A phenylalanine on a loop of bacterial enoyl-CoA hydratase offers a greasy ledge for the first helix of a 63-residue minibinder. The binder's following loop and second helix lie against the target nearby.

Target sequence: MQAHELVEVESHDDGVVVVRLNRPTALNALSQALMSQLADTLEDVQRMPGVRGVVLSSTSPRAFCVGADTKEIATLSRQQFIVANRRGGEVFQRIEDLPFPVAAAVNGYALGGGFELALACDARFASEGATFGLPEVSIGFIPGWGGIRRLSSAIGVARAKRIVLTGERLTAAQASELGIVEHPIVADPDAAAVEFIRSIPEGRQRSIAITKHMFSRIVNEPGSANLETLYMSELLTEDTYDV

Starting binder: SNIFLNALLQQSFFIFDQAGDFEEPKKYFRSVFKFFEEIAKKNKGAFSDETLSKLKEHLKRAE

Structure prediction before any mutation:
């Protein structure tokens, strides 16, 4: 396991691995470096013997993840942005396709791409301070990392449309009521996520992998991530803002 | 030319207003808003007067 500056790893003796986003001064905004280190970390964890599951967590006391790194994106050409957006979607797809359960421990803000990251996990546990939202439409973007399809799968299209189109925020309690996060809301979402993974029988990695792949086929249409990137590039050619 | 940059800046305003107005993340958001201020200086007309006013307000709050 290589040490990463932006991603921390804590291995438990029973094969539960806690992977923490570690860019707390930026509220875990998803730079290309953070995204690359997360991908490398998950690949390394997958190669570890005896992995039982992953808890995806945060070292920030205020945020799980607030989404894309807007300053970094502003430095990219249109072509570089398209490539970066596709790569981010691939990382989230890898999480969905990991051959073991992945549980998000949401301790605070999960906004934009950060909410999409939590939605790519198999389960979500939240503390009372957790807040969820997809603001992209309200600011002239779209959710580009699978938020529309994954939120729709979680709560139905009608409820997902309201949240996505308005950009409204959800409290932890509201998210739990809608089925976005597990009930009950807990003081220690890391511990709850660990216990969830421990409740899943050992020695079933092949069955888990196949089952998760079957769910992925339900959630995703072929080419859906590429279609999201295409729609985002169409926005970049339209005059959708007064400037 | 300006649509993409404006959307990125509006997202940064949104996140700061929700989660960034604390001592720890203030430094990061100050750097974000200063970056967009430099873009505005180099590219007259990149942002509306309303957006520039909002940017100046956010720079002060992130100090």
């Amino acid at each position: 396991m290589q040490a990463h500056e932006l991603v921390e790893v804590e291995s438990h003796d029973d094969g539960v691995v806690v992977v923490r986003l570690n860019r707390p001064t930026a509220l875990n905004a998803l730079s290309q470096a953070l995204m690359s280190q997360l991908a490398d970390t998950l690949e390394d964890v997958q190669r570890m013997p005896g992995v039982r599951g992953v808890v995806l967590s945060s070292t920030s006391p205020r945020a799980f993840c607030v989404g894309a790194d807007t300053k970094e994106i502003a430095t990219l050409s249109r072509q570089q942005f398209i490539v970066a957006n596709r790569r981010g979607g691939e990382v989230f797809q890898r999480i969905e396709d990991l051959p073991f359960p992945v549980a998000a421990a949401v301790n605070g803000y999960a906004l934009g791409g950060g909410f999409e990251l939590a939605l790519a996990c198999d389960a979500r546990f939240a503390s009372e301070g957790a807040t969820f939202g997809l603001p992209e439409v309200s600011i002239g973007f779209i959710p580009g990392w699978g938020g529309i399809r994954r939120l729709s799968s979680a709560i139905g299209v009608a409820r997902a449309k309201r949240i996505v189109l308005t950009g409204e925020r959800l409290t932890a309690a509201q998210a739990s009521e809608l089925g976005i996060v597990e009930h009950p809301i807990v003081a220690d979402p890391d511990a709850a996520a660990v216990e969830f993974i421990r409740s899943i029988p050992e020695g079933r990695q092949r069955s888990i992998a196949i089952t998760k792949h079957m769910f992925s086929r339900i959630v995703n249409e072929p080419g859906s991530a590429n279609l999201e990137t295409l729609y985002m590039s169409e926005l970049l050619t339209e005059d959708t803002y007064d400037v | 030319s300006n649509i993409f940059l404006n959307a990125l800046l509006q997202q940064s305003f949104f996140i700061f207003d929700q989660a960034g107005d604390f001592e720890e993340p203030k430094k990061y958001f100050r750097s974000v808003f200063k970056f967009f201020e430099e873009i505005a200086k180099k590219n007259k007309g990149a942002f509306s007067d309303e957006t520039l006013s909002k940017l100046k307000e956010h720079l002060k709050r992130a100090e």

Every structure and every effect on binding here is computed rather than measured.

## Variant 1: F36M

Q: What does F36M, in the binder's second helix, do to the interaction?

A: It is predicted to loosen it greatly. The ring rests on target A74, whereas methionine only grazes T70 and A74, and binder I15 loses target L111. A flexible chain may be a poor substitute for a rigid support. F36 stays.

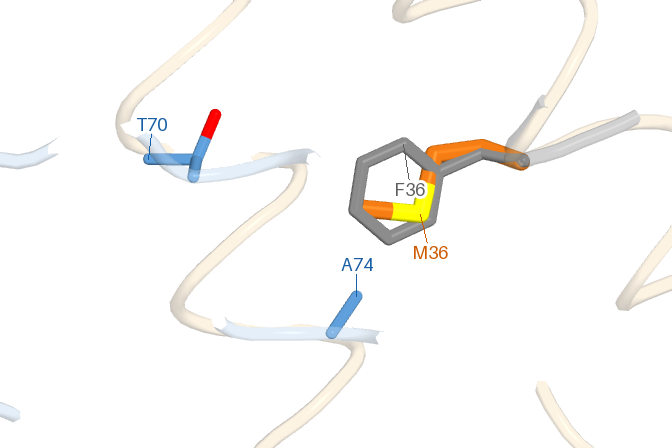
F36M beside target T70 and A74, with the old side chain gray, the new one orange and target residues blue. Each close-up shows one of several predicted models, with close polar atoms joined by dashes; the discussion ignores those that don't recur across predictions.

## Variant 2: E24K and Y28L

Q: Would E24K in the loop and Y28L in the second helix make binding worse or better?

A: Far worse, by prediction. Originally, binder E24 touches target T25, while Y28 lies on target A26 and hydrogen-bonds to D69. The variant cannot be placed reliably, so its contacts offer no explanation. Both edits are dropped.

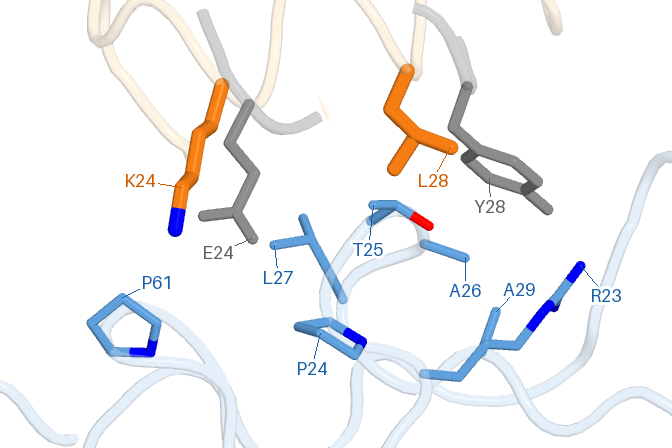
Y28L and E24K near target T25, A26 and L27.

## Variant 3: I3N and P25A

Q: How would I3N in the first helix and P25A in the loop change the interaction?

A: They are expected to change it little. Position 3 skims the target either way, and alanine loosens proline's contact with target L27. Binder Y28 loses its hydrogen bond to target D69 but gains A29, suggesting that bond is dispensable. Neither edit is kept.

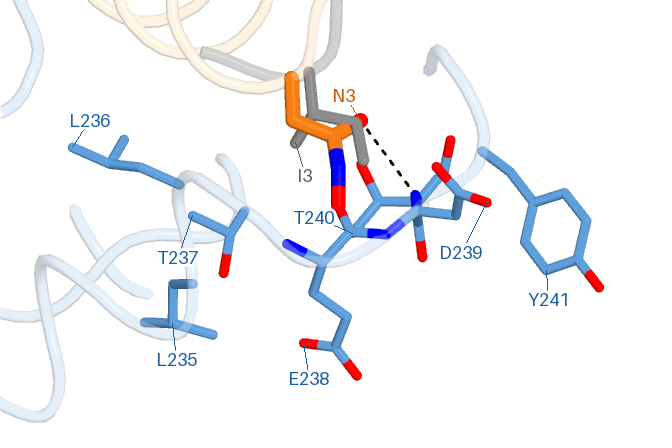
I3N near target L235, L236, T237 and E238.

## Variant 4: F4L and S31I

Q: Would F4L and S31I, one in each helix, strengthen the grip?

A: No, predicted binding stays roughly level. Leucine keeps target I73, F141 and L236 but misses F81, while isoleucine settles against target K71, which serine only brushes. Loss and gain may cancel, or both may be minor. Neither edit carries forward.

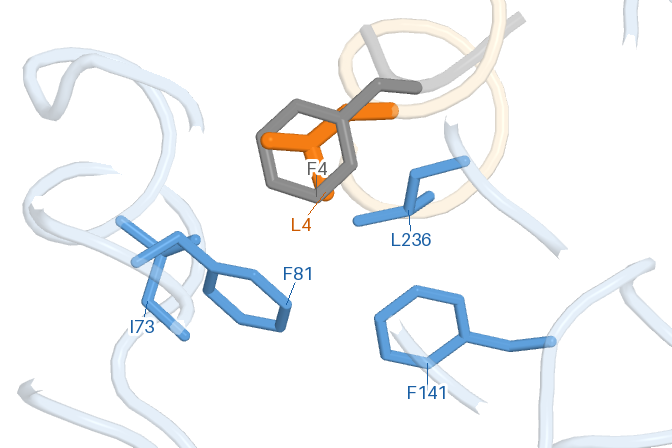
F4L among target I73, F81, F141 and L236.

## Variant 5: F14I and F22Y

Q: What do F14I in the first helix and F22Y in the loop do to the interaction?

A: They tighten the modelled interaction. Isoleucine sits more lightly on target P135 than the ring does. Tyrosine still lies against target R62 and adds a hydrogen bond to it. Less crowding or the new bond could be responsible, and both edits enter the best design so far.

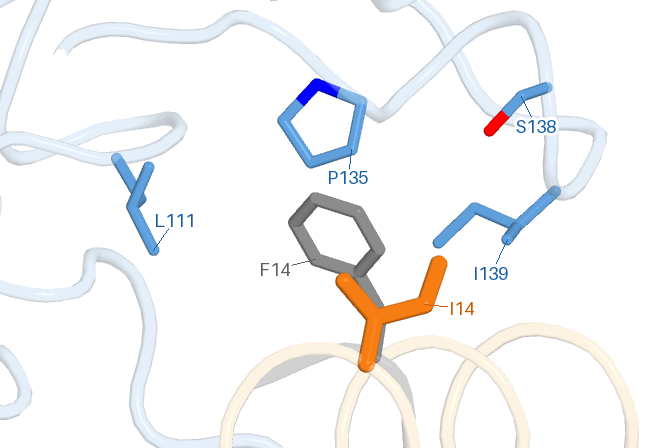
F14I beside target P135, S138 and I139.

## Variant 6: L8Y and A19R

Q: Would L8Y and A19R, both in the first helix, make binding worse or better?

A: Predicted binding is much worse, with no dependable placement. Binder L8 nestles among target T70, I73, A74 and F141, and A19 meets target Y109. Either larger, more polar replacement might fail to fit. Both are discarded.

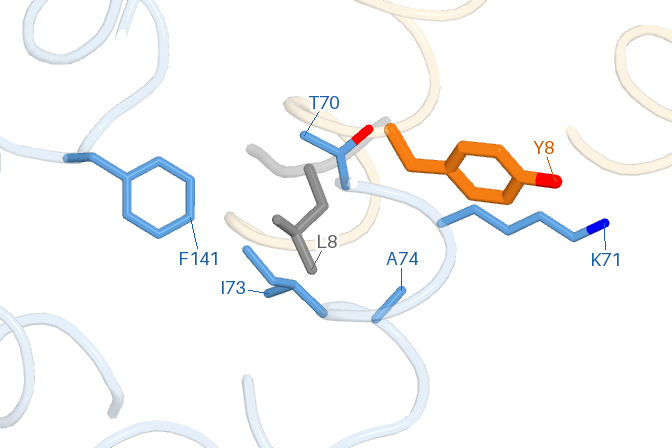
L8Y among target T70, I73, A74 and F141.

## Variant 7: Q11Y

Q: How would Q11Y, midway along the first helix, change the interaction?

A: It is predicted to strengthen it. Tyrosine keeps glutamine's contacts with target T70 and I139, adds P135, and hydrogen-bonds to the backbone of V66 and L111. The ring probably fills space while carrying its hydroxyl to partners that glutamine misses. Y11 joins the best design so far.

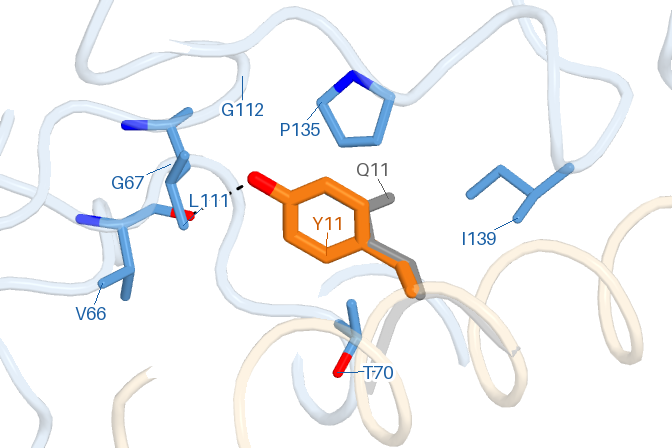
Q11Y with target V66, T70, L111, P135 and I139.

## Variant 8: I3K

Q: Would I3K, near the binder's start, strengthen the grip?

A: No, computed binding stays about where it is. Isoleucine has no lasting contact here, and lysine only brushes target Y241 and V243, as might be expected at the interface's edge. I3 remains.

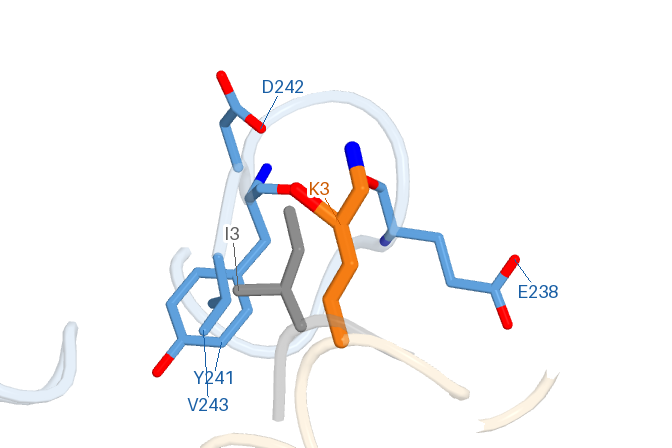
I3K near target Y241 and V243.

## Variant 9: I15W

Q: What does I15W, in the first helix, do to the interaction?

A: It sharply loosens the predicted interaction. Isoleucine fits against target V66 and L111. Tryptophan leaves L111, spreads over A29, V66, G67, A68 and T70, and hydrogen-bonds to the V66 backbone. Binder Y11 meanwhile loses its bond to target L111, so the bulky ring may disturb its neighbour. I15 stays.

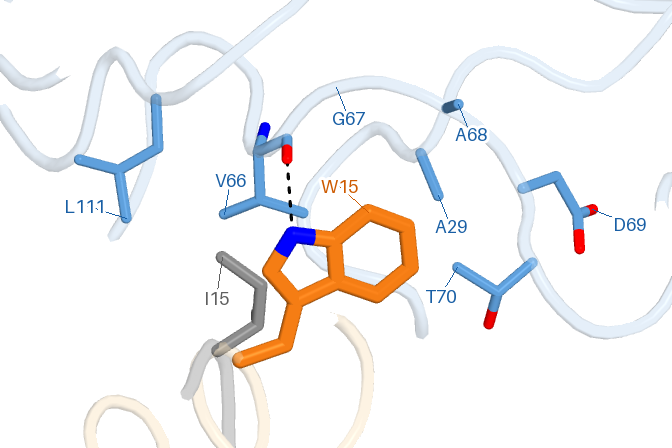
I15W with target A29, V66, T70 and L111.

## Variant 10: I14A and Y28L

Q: Would I14A and Y28L, one in each helix, make binding worse or better?

A: Worse, in the prediction. Alanine rests on target P135, which isoleucine only grazes, and leucine adds target L27 to tyrosine's A26 contact. However, the binder shifts: its F4 leaves target F141, and Y11 loses its backbone partners. Smaller side chains may let it settle unfavorably, though neither edit is isolated. Both are dropped.

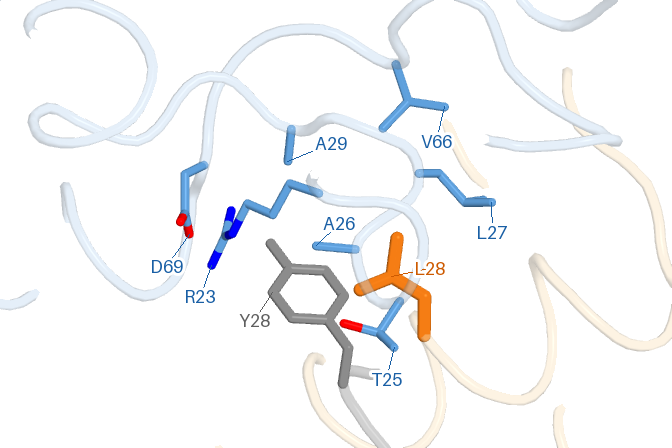
Y28L near target A26, L27 and D69.

## Variant 11: L8I and K42G

Q: How would L8I in the first helix and K42G in the second change the interaction?

A: Little change is predicted. Isoleucine holds target I73 and A74 but gives up T70 and F141, while position 42 makes no stable contact either way. Binder Y11 loses its bond to target L111, perhaps offset by a new backbone bond between binder F4 and target T240. Neither edit is kept.

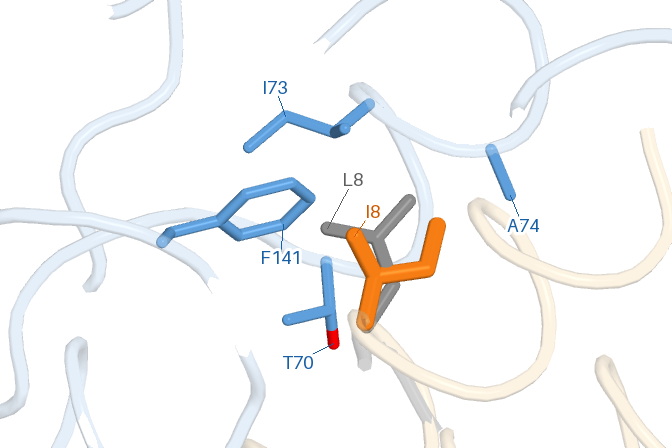
L8I among target T70, I73, A74 and F141.

## Variant 12: L5F and Y22N

Q: Would L5F in the first helix and Y22N in the loop strengthen the grip?

A: No, the modelled grip is much the same. Phenylalanine keeps target A74 but loses Y241. Asparagine preserves contact with target R62 and hydrogen-bonds to it, so a ring seems optional there. L5 and Y22 remain.

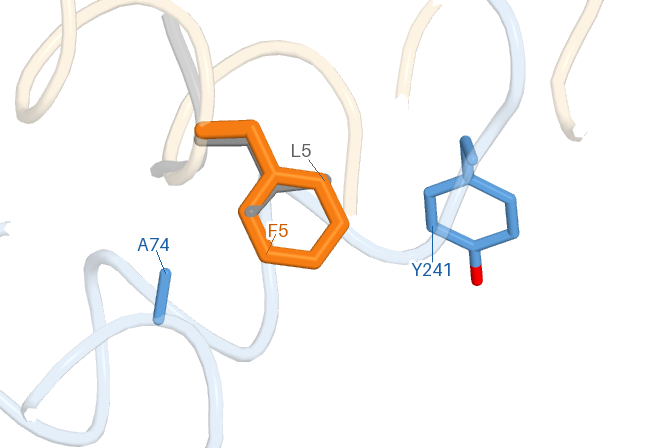
L5F beside target A74 and Y241.

## Variant 13: Q18D and S31D

Q: What do Q18D and S31D, one in each helix, do to the interaction?

A: They are predicted to tighten it. Binder D18 retains the backbone hydrogen bond to target Y109, gains L111, and turns simple contact with R169 into a salt bridge. D31, like serine, hardly reaches target K71. The charge pair with R169 is the likelier cause, but the edits are not separated. Both enter the best design so far.

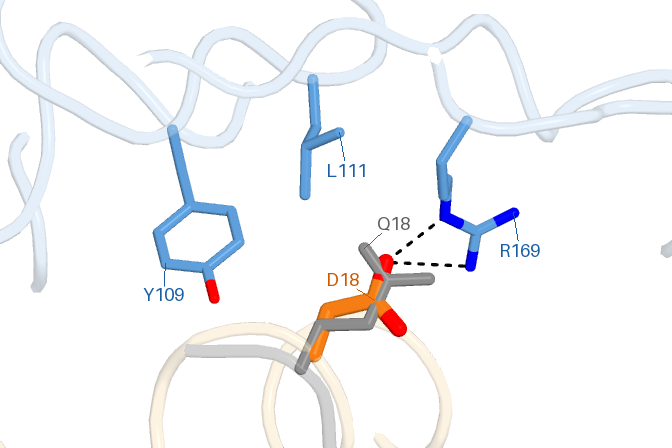
Q18D with target Y109, L111 and R169.

## Variant 14: F4V and Y22A

Q: Would F4V in the first helix and Y22A in the loop make binding worse or better?

A: Neither, as computed. Valine keeps target F141 and L236 while losing I73, F81 and Y241. Alanine still meets target R62, and binder D18 gains packing against target Y109. The contacts do not fully explain why so much trimming is tolerated. Neither edit carries forward.

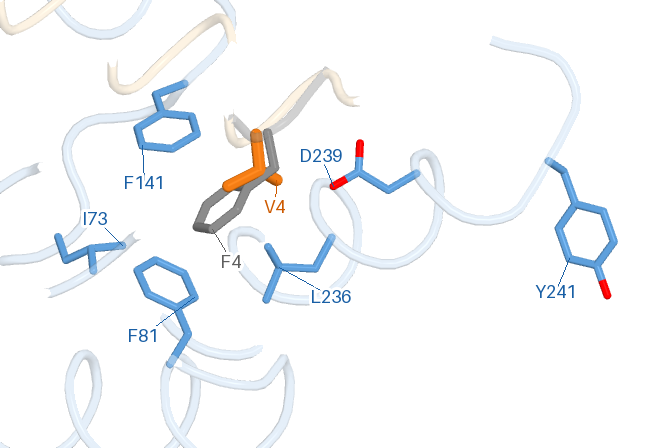
F4V among target I73, F81, F141, L236 and Y241.

## Variant 15: Q10M

Q: How would Q10M, in the first helix, change the interaction?

A: It likely wouldn't, according to the prediction. Both side chains lean on target I139, and binder F36 gains target T70. Extra greasiness at position 10 appears to add little, so Q10 stays.

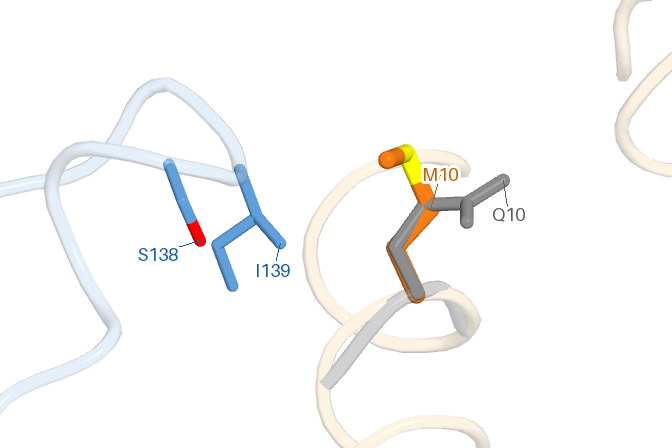
Q10M beside target S138 and I139.

## What the target wants

The best design overall is variant 13, carrying Q11Y, F14I, Q18D, F22Y and S31D. It is predicted to bind far better than the start, and its interface is modelled with confidence.

Final binder: SNIFLNALLQYSFIIFDDAGDYEEPKKYFRDVFKFFEEIAKKNKGAFSDETLSKLKEHLKRAE

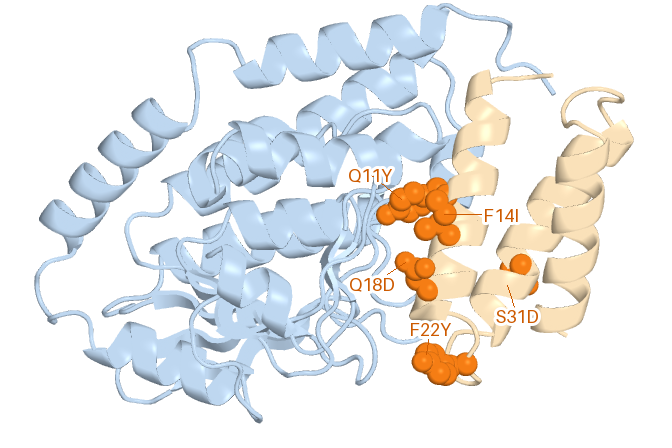
The final complex, with the target pale blue, the binder pale orange and side chains that differ from the start as orange spheres.

The predictions favor a first helix that combines snug hydrophobic packing with well-placed polar groups. The clearest preference is tyrosine at binder position 11, reaching the backbone of target V66 and L111. Isoleucine suits position 15 beside it, and phenylalanine at 36 suits the second helix's contact with target A74. Paired edits also suggest an acid at 18 facing target R169, a medium aliphatic side chain at 8, and isoleucine at 14.

Binder positions 3, 5, 10 and 22 look tolerant, and position 4 accepts smaller hydrophobic residues. The predictions disfavor tryptophan at 15, methionine at 36, the pair L8Y and A19R, and both combinations containing Y28L. They favor added bulk where it seems to fit, as at 11, over bulk that simply touches more of the target.